# Editing a minibinder against a GIY-YIG nuclease family protein

A surface that mixes aromatic rings with charged side chains asks two things of a binder: it must cover the nonpolar faces, and it must compensate the polar groups that it takes out of water. The target here, a GIY-YIG nuclease family protein from Gammaproteobacteria, presents such a surface to a helical minibinder of 74 residues. All structures and binding effects are computed rather than measured, and the predictions may be mistaken.

Target sequence: MPYFVYQITEPRQLELLQQFDSYKQARELARGKRAELGVNSAIQVRMIFARNNAEAEKLLSTPREERYIDEG

Starting binder: NRRRRILRRILRRIRRSSRRFRRRVRAAEGRMSPLELSVAMTALHGAEDGLSADEVDLPDEDIDVARRVARRLL

Predicted structure:
Amino acid sequence: MPYFVYQITEPRQLELLQQFDSYKQARELARGKRAELGVNSAIQVRMIFARNNAEAEKLLSTPREERYIDEG
Amino acid sequence: NRRRRILRRILRRIRRSSRRFRRRVRAAEGRMSPLELSVAMTALHGAEDGLSADEVDLPDEDIDVARRVARRLL
Repeated sequence: MPYFVYQITEPRQLELLQQFDSYKQARELARGKRAELGVNSAIQVRMIFARNNAEAEKLLSTPREERYIDEG
Repeated sequence: NRRRRILRRILRRIRRSSRRFRRRVRAAEGRMSPLELSVAMTALHGAEDGLSADEVDLPDEDIDVARRVARRLL
């Protein structure tokens, strides 16, 4: 149910900004943060639905294309 | 962008039957990975809010996941 909004720095450091039950509120925060940081920022802002923050961090830190071919 | 065109179609299909899509996500929840569930819920809420494919907060890499989920549930 909740949405989590994170700031992510280049060395894969995740910082939770806030969680929301509302997709709209989470999206508004994420878009506002991206606007504050600007296009030259190395900081990414990610919004993700997850059941809890541990799952959210796992989803955000698990690369989708980095997995070895055989696990596919 | 080809992926955004795909997402646009998925959002349109969800909007036509969002209550049904929600039921199917809930029924399949135990058979979906956490990523698939996350993407499904994001697409559902974006569609319910009337957002365009460019407005929904999904990265391009997750659109392939959304296509897989939509094919299974729609």

Each trial makes one edit to the parent, meaning the best design so far, and is compared with that parent.

## Helix 3 and its flanks

The first trial makes Leu35Glu in binder helix 3, where the leucine rests against target Arg64. Predicted affinity stands about level with the parent's. The glutamate keeps that contact and adds a salt bridge to the same arginine. The new attraction may only repay the cost of partly desolvating a carboxylate, and the edit is not kept.

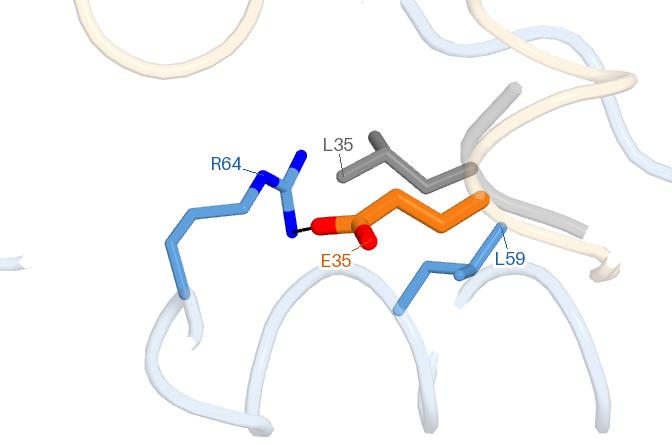
Leu35Glu near target Leu59 and Arg64, with the old side chain in gray, the new one in orange and target residues in blue. Dashes in these pictures mark polar contacts in a single prediction; the description keeps to bonds found in a majority of the models.

His45Gln, further along helix 3, replaces a histidine that hydrogen-bonds to target Tyr3 and lies against both Tyr3 and Tyr23. The computed change in binding is a decrease. Glutamine retains only the Tyr23 contact, and the backbone of binder Met41 also loses its hydrogen bond to target Tyr3. The imidazole probably suits these tyrosines because it offers a flat face and a well-placed polar atom together.

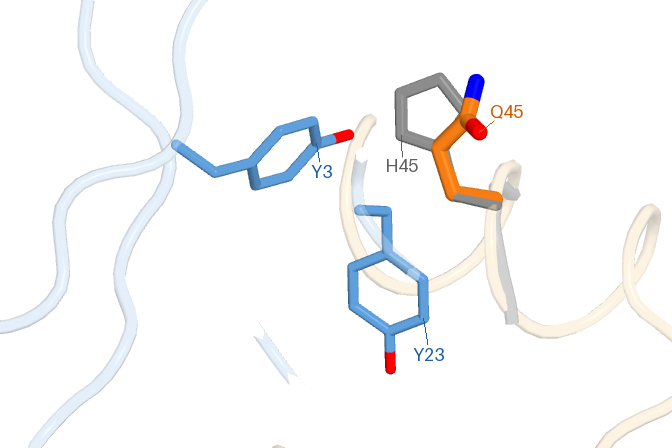
His45Gln with target Tyr3 and Tyr23.

Ile63Phe enlarges a helix 4 residue that has no lasting contact with the target. The edited design is predicted to bind much as the parent does. Phenylalanine likewise finds no partner, which probably explains the tolerance. A salt bridge appears between binder Glu61 and target Arg46 without evident benefit, and isoleucine stays.

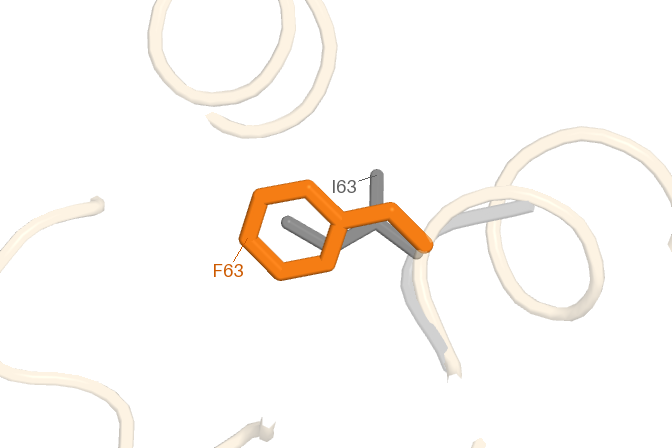
Ile63Phe, with no target residue close enough to be drawn.

Thr42Arg alters a helix 3 threonine that grazes target Tyr3, Tyr23 and Phe49. Modelled affinity falls below the parent's. The arginine lies against Tyr3 but brings its charge near target Arg46 and Arg64, and the binder shifts. Binder Leu37 trades target Phe49 for Met1, while binder Leu35 and His45 reach target Leu59 and Phe49, respectively. Repulsion and added bulk plausibly outweigh these gains.

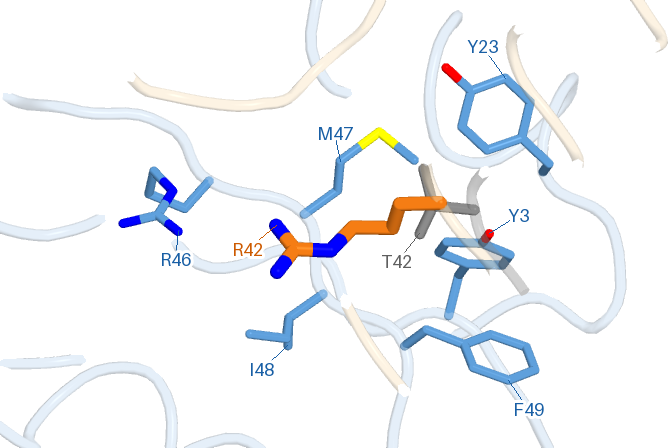
Thr42Arg among target Tyr3, Tyr23, Arg46 and Phe49.

Glu29Thr, in helix 2, replaces the salt-bridge partner of target Arg51. The predicted change in binding is negligible. Threonine only brushes the arginine, and binder Leu35 gains contact with target Leu59. The original ion pair seems to contribute little, as is common where water competes for both charges. The starting design remains the parent.

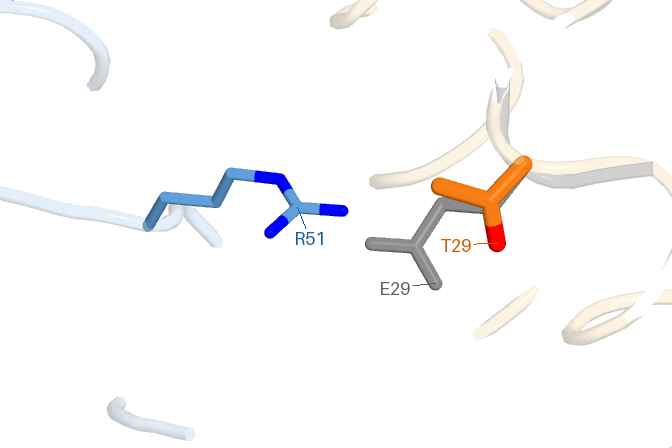
Glu29Thr beside target Arg51.

## The loop after helix 3 and the helix 2 edge

Asp57Ser edits the loop between helices 3 and 4, where the aspartate forms a salt bridge with target Arg34 and touches target Met47. The binder is expected to hold the target about as well as before. Serine keeps the Met47 contact but gives up the bridge, and binder Leu35 again meets target Leu59. The charge at position 57 therefore looks dispensable.

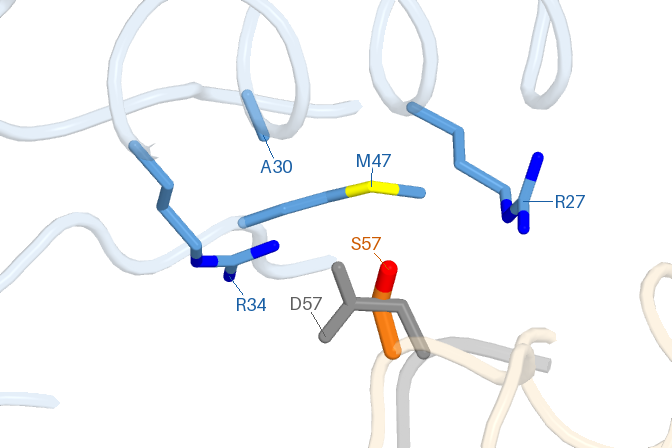
Asp57Ser with target Arg27, Ala30, Arg34 and Met47.

Asp57Gln puts a longer, neutral side chain in place of the same aspartate, next to target Arg34 and Met47. Computed affinity is roughly level with the parent's. Glutamine hydrogen-bonds to Arg34 and lies along target Arg27 and Met47. Binder Leu35 gains target Leu59, and binder His45 replaces Leu37 against target Phe49. These exchanges apparently balance, and neither serine nor glutamine is carried forward.

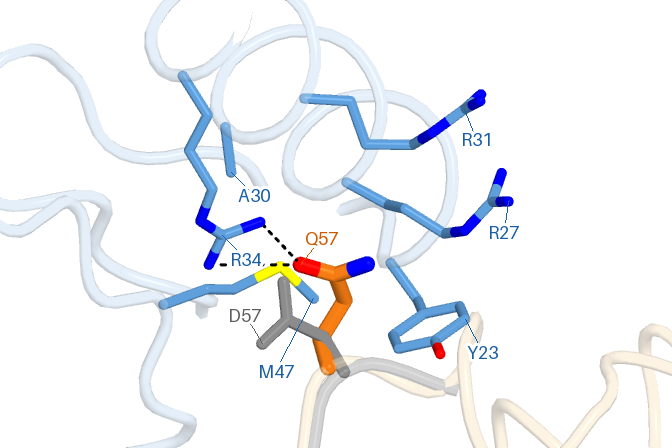
Asp57Gln with target Tyr23, Arg27, Arg34 and Met47.

Glu29Asp shortens the helix 2 side chain that pairs with target Arg51, while preserving its charge. Essentially no change in binding is predicted. Aspartate makes no stable contact, whereas binder Leu37 now touches target Arg51 and binder Leu35 touches target Leu59. Together with the threonine variant, this suggests that the interface does not depend on position 29.

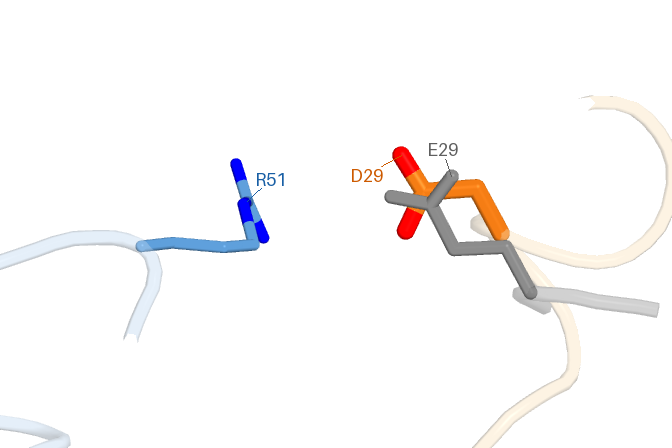
Glu29Asp beside target Arg51.

Glu55Gly removes the side chain of a binder loop residue whose backbone hydrogen-bonds to target Arg27. The modelled design binds about the same as the parent. The hydrogen bond survives, presumably because it needs no side chain. Binder Asp62 gains a salt bridge to target Arg46 and binder Leu35 reaches target Leu59, with no clear net effect.

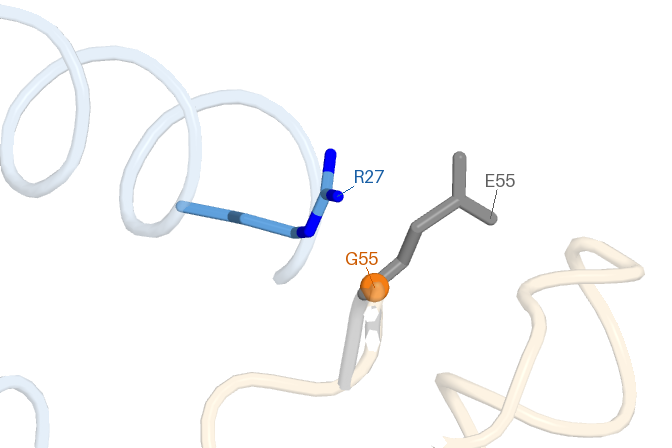
Glu55Gly beside target Arg27.

Val56Ala trims the next loop residue, which is in marginal contact with target Tyr23. Predicted affinity stays close to the parent's. Alanine skims target Tyr23 and Arg27, so little packing seems to be at stake. Binder Leu35 gains target Leu59 and binder Glu61 pairs with target Arg46, while binder Leu37 leaves target Phe49. The parent is still the starting design.

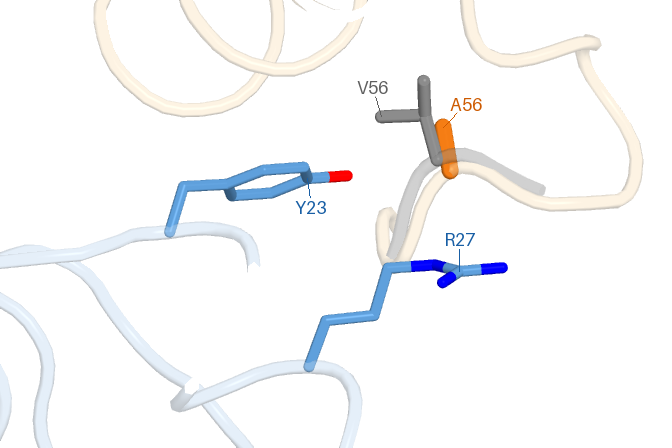
Val56Ala with target Tyr23 and Arg27.

Asp57Gly deletes the side chain that bridges to target Arg34 and rests on target Met47. The computed change in binding is an increase, and this design becomes the parent. Glycine itself only grazes target Tyr23 and Met47, but the backbone of binder Val56 now hydrogen-bonds to Tyr23. Because serine and glutamine also remove the charge without benefit, the likely cause is glycine's backbone freedom, which may let the loop settle against the target. Binder Leu35 also gains target Leu59, but that contact arises in several neutral trials too.

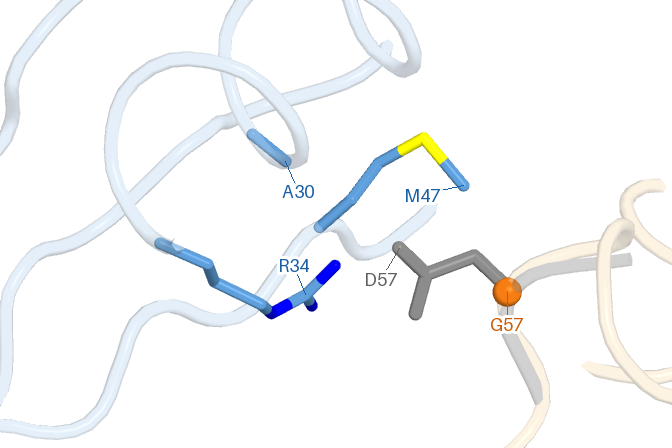
Asp57Gly with target Ala30, Arg34 and Met47.

## Helix 4, the start of helix 3 and adjoining loops

Arg68Trp, made on the Asp57Gly parent, replaces a helix 4 arginine that has no persistent target contact. The edit is predicted to make the design bind better, and it is carried forward. The indole lies against target Tyr68. Binder Glu36 also engages that tyrosine, through packing and a hydrogen bond, and forms a salt bridge with target Arg67. The broad aromatic face probably helps position this C-terminal segment of the target where both binder helices can reach it.

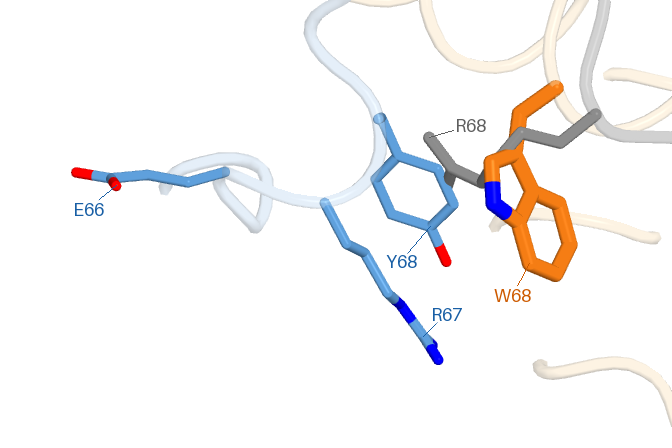
Arg68Trp with target Glu66, Arg67 and Tyr68.

Val65Glu, made on Asp57Gly+Arg68Trp, puts a charge where a helix 4 valine touches target Tyr68. Modelled affinity stands below the parent's. The glutamate forms a salt bridge with target Arg67, but the valine's contact is gone, and binder Glu36 loses both its hydrogen bond and its packing with Tyr68. Binder Leu37 moves from target Met1 to Phe49. An extra ion pair appears to be a poor exchange for enclosing the tyrosine.

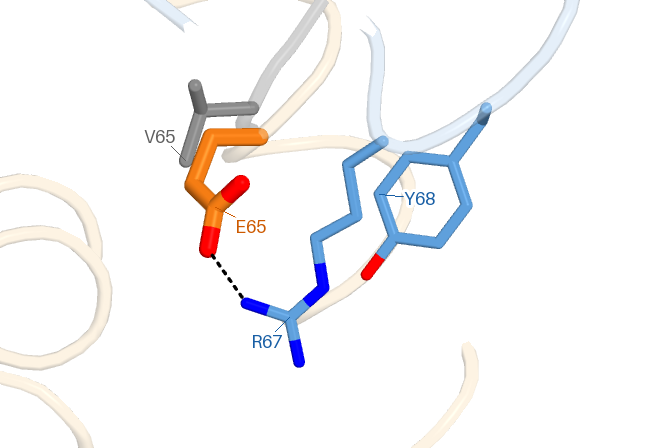
Val65Glu with target Arg67 and Tyr68.

Glu36Val replaces the helix 3 glutamate that engages both target Arg67 and Tyr68. The predicted effect is a decrease in binding. Valine holds neither residue, probably because it lacks both the reach and the carboxylate. Further away, binder Glu61 loses its bridge to target Arg64, binder His45 leaves target Phe49, and binder Leu37 switches from target Met1 to Phe49.

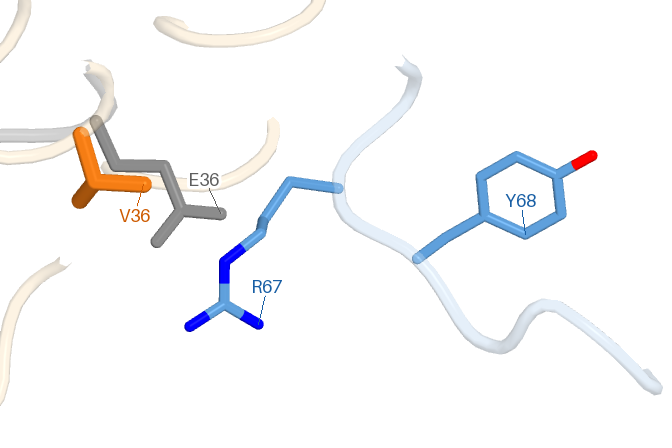
Glu36Val with target Arg67 and Tyr68.

Leu35Glu is now made on the current parent, in which the leucine sits against target Leu59, Arg64 and Tyr68. The resulting design is expected to bind worse. Glutamate gives up those contacts and lies near the like charge of target Glu65. Binder Ser33 gains a hydrogen bond to target Tyr68, and binder Val65 and Trp68 reach target Arg64 and Arg67, respectively, without making up the loss. The same edit is neutral in the first trial, so its cost probably reflects the fuller packing that now surrounds the leucine.

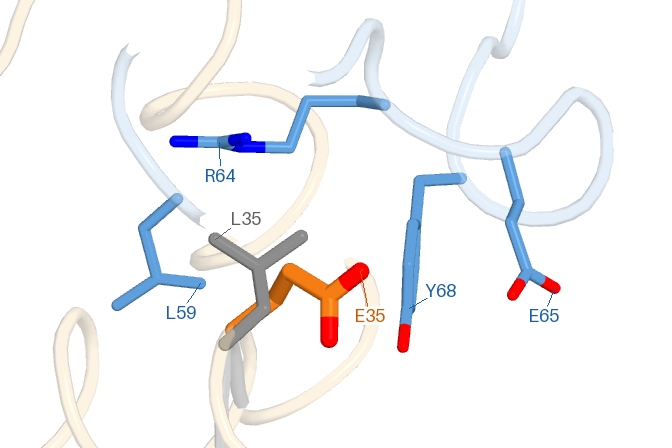
Leu35Glu among target Leu59, Arg64, Glu65 and Tyr68.

Glu36Asn substitutes a shorter, neutral amide for the carboxylate that pairs with target Arg67 and hydrogen-bonds to target Tyr68. Computed affinity drops below the parent's. Asparagine touches target Ile69 instead, binder Asp64 and Val65 both lose target Tyr68, and binder Leu37 loses target Met1. Polarity alone seems insufficient here, although the two variants at position 36 do not separate the roles of length and charge.

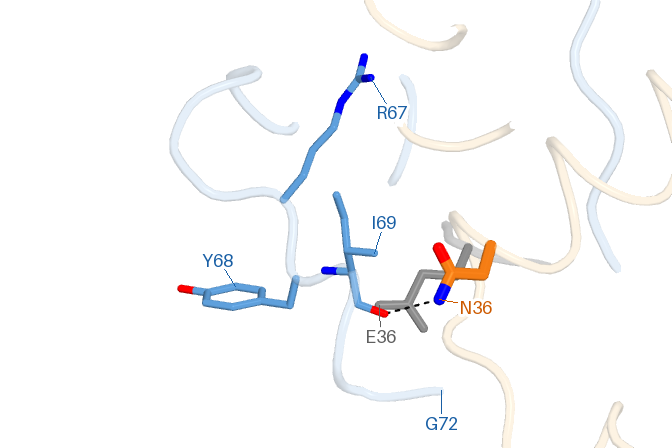
Glu36Asn with target Arg67, Tyr68, Ile69 and Gly72.

Pro59Lys changes a loop proline that lightly touches target Arg46. The modelled change in binding is a decrease. Lysine lies along the arginine, bringing two positive charges together. Repulsion is the likely cause, though losing proline's restraint on the backbone may also contribute.

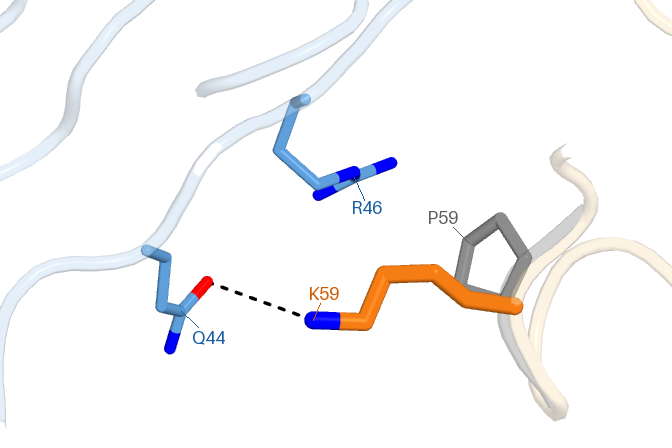
Pro59Lys with target Gln44 and Arg46.

Val65Tyr places an aromatic ring where the small helix 4 valine meets target Tyr68. The edit is predicted to make the design bind far worse. The new tyrosine touches target Tyr68 and Ile69, but binder Glu36 loses its salt bridge to target Arg67 and its packing against Tyr68. Binder Pro34 gains target Leu59, and binder Leu37 moves from target Met1 to Phe49. As with glutamate at position 65, a larger side chain appears to disrupt the arrangement around binder Glu36.

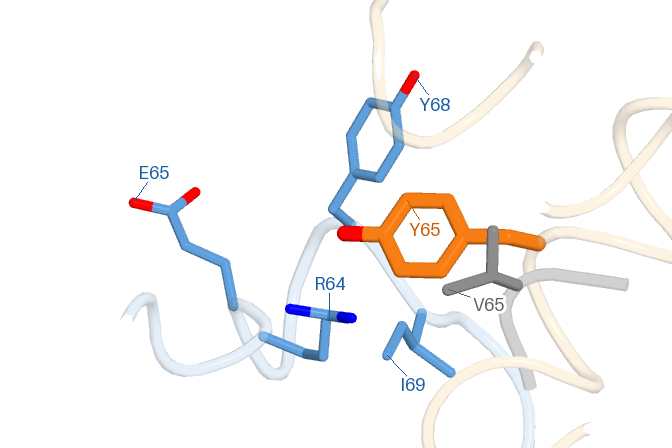
Val65Tyr among target Arg64, Glu65, Tyr68 and Ile69.

Ser33Glu alters the loop just before helix 3, where the serine makes glancing contact with target Tyr68. Predicted affinity stands about level with the parent's. Glutamate only skirts target Arg67 and Tyr68 and forms no salt bridge, so the position is probably too peripheral for the charge to matter. Serine is retained.

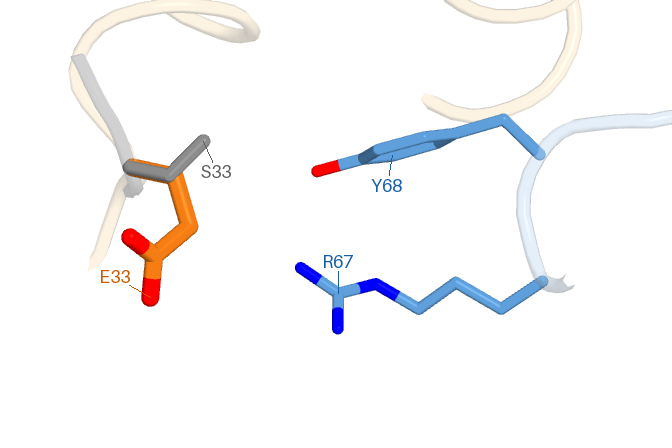
Ser33Glu with target Arg67 and Tyr68.

## The whole interface

The best design is Asp57Gly+Arg68Trp. It is predicted to bind far better than the starting design, and its interface is modelled with confidence.

Final binder: NRRRRILRRILRRIRRSSRRFRRRVRAAEGRMSPLELSVAMTALHGAEDGLSADEVGLPDEDIDVARWVARRLL

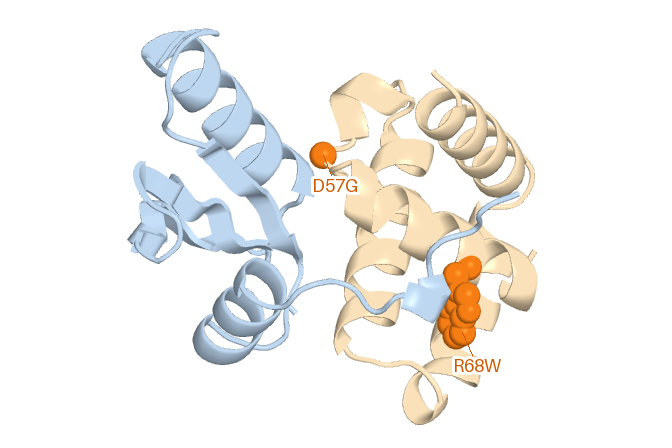
The final complex, with the target in pale blue, the binder in pale orange and the side chains that differ from the start as orange spheres.

The predictions favor a binder that covers two aromatic regions of the target. At the first, formed by target Tyr3, Tyr23 and Phe49, they prefer histidine's hydrogen-bonding ring to glutamine at binder position 45. Binder Ser38 and Met41 also hold target Phe49, though neither is tested by an edit. In the adjoining loop they favor glycine at position 57, with the binder backbone supplying hydrogen bonds to target Tyr23 and Arg27.

At the second region, around target Tyr68, the predictions favor a set of cooperating binder side chains: a nonpolar leucine at 35, a long acidic glutamate at 36, a compact valine at 65 and a broad aromatic tryptophan at 68. Complementary charges, also untested, border this group. Binder Glu61 and Asp62 pair with target Arg46 and Arg64, and binder Arg67 and Arg71 pair with target Asp70.

The predictions disfavor positive charge at binder positions 42 and 59, near target Arg46, as well as an acid at 35 once the leucine there is well packed, and larger residues at 65. Salt bridges from binder positions 29 and 57 appear optional. A new contact is not expected to help if it comes at the expense of the packing and hydrogen bonds around the target's tyrosines.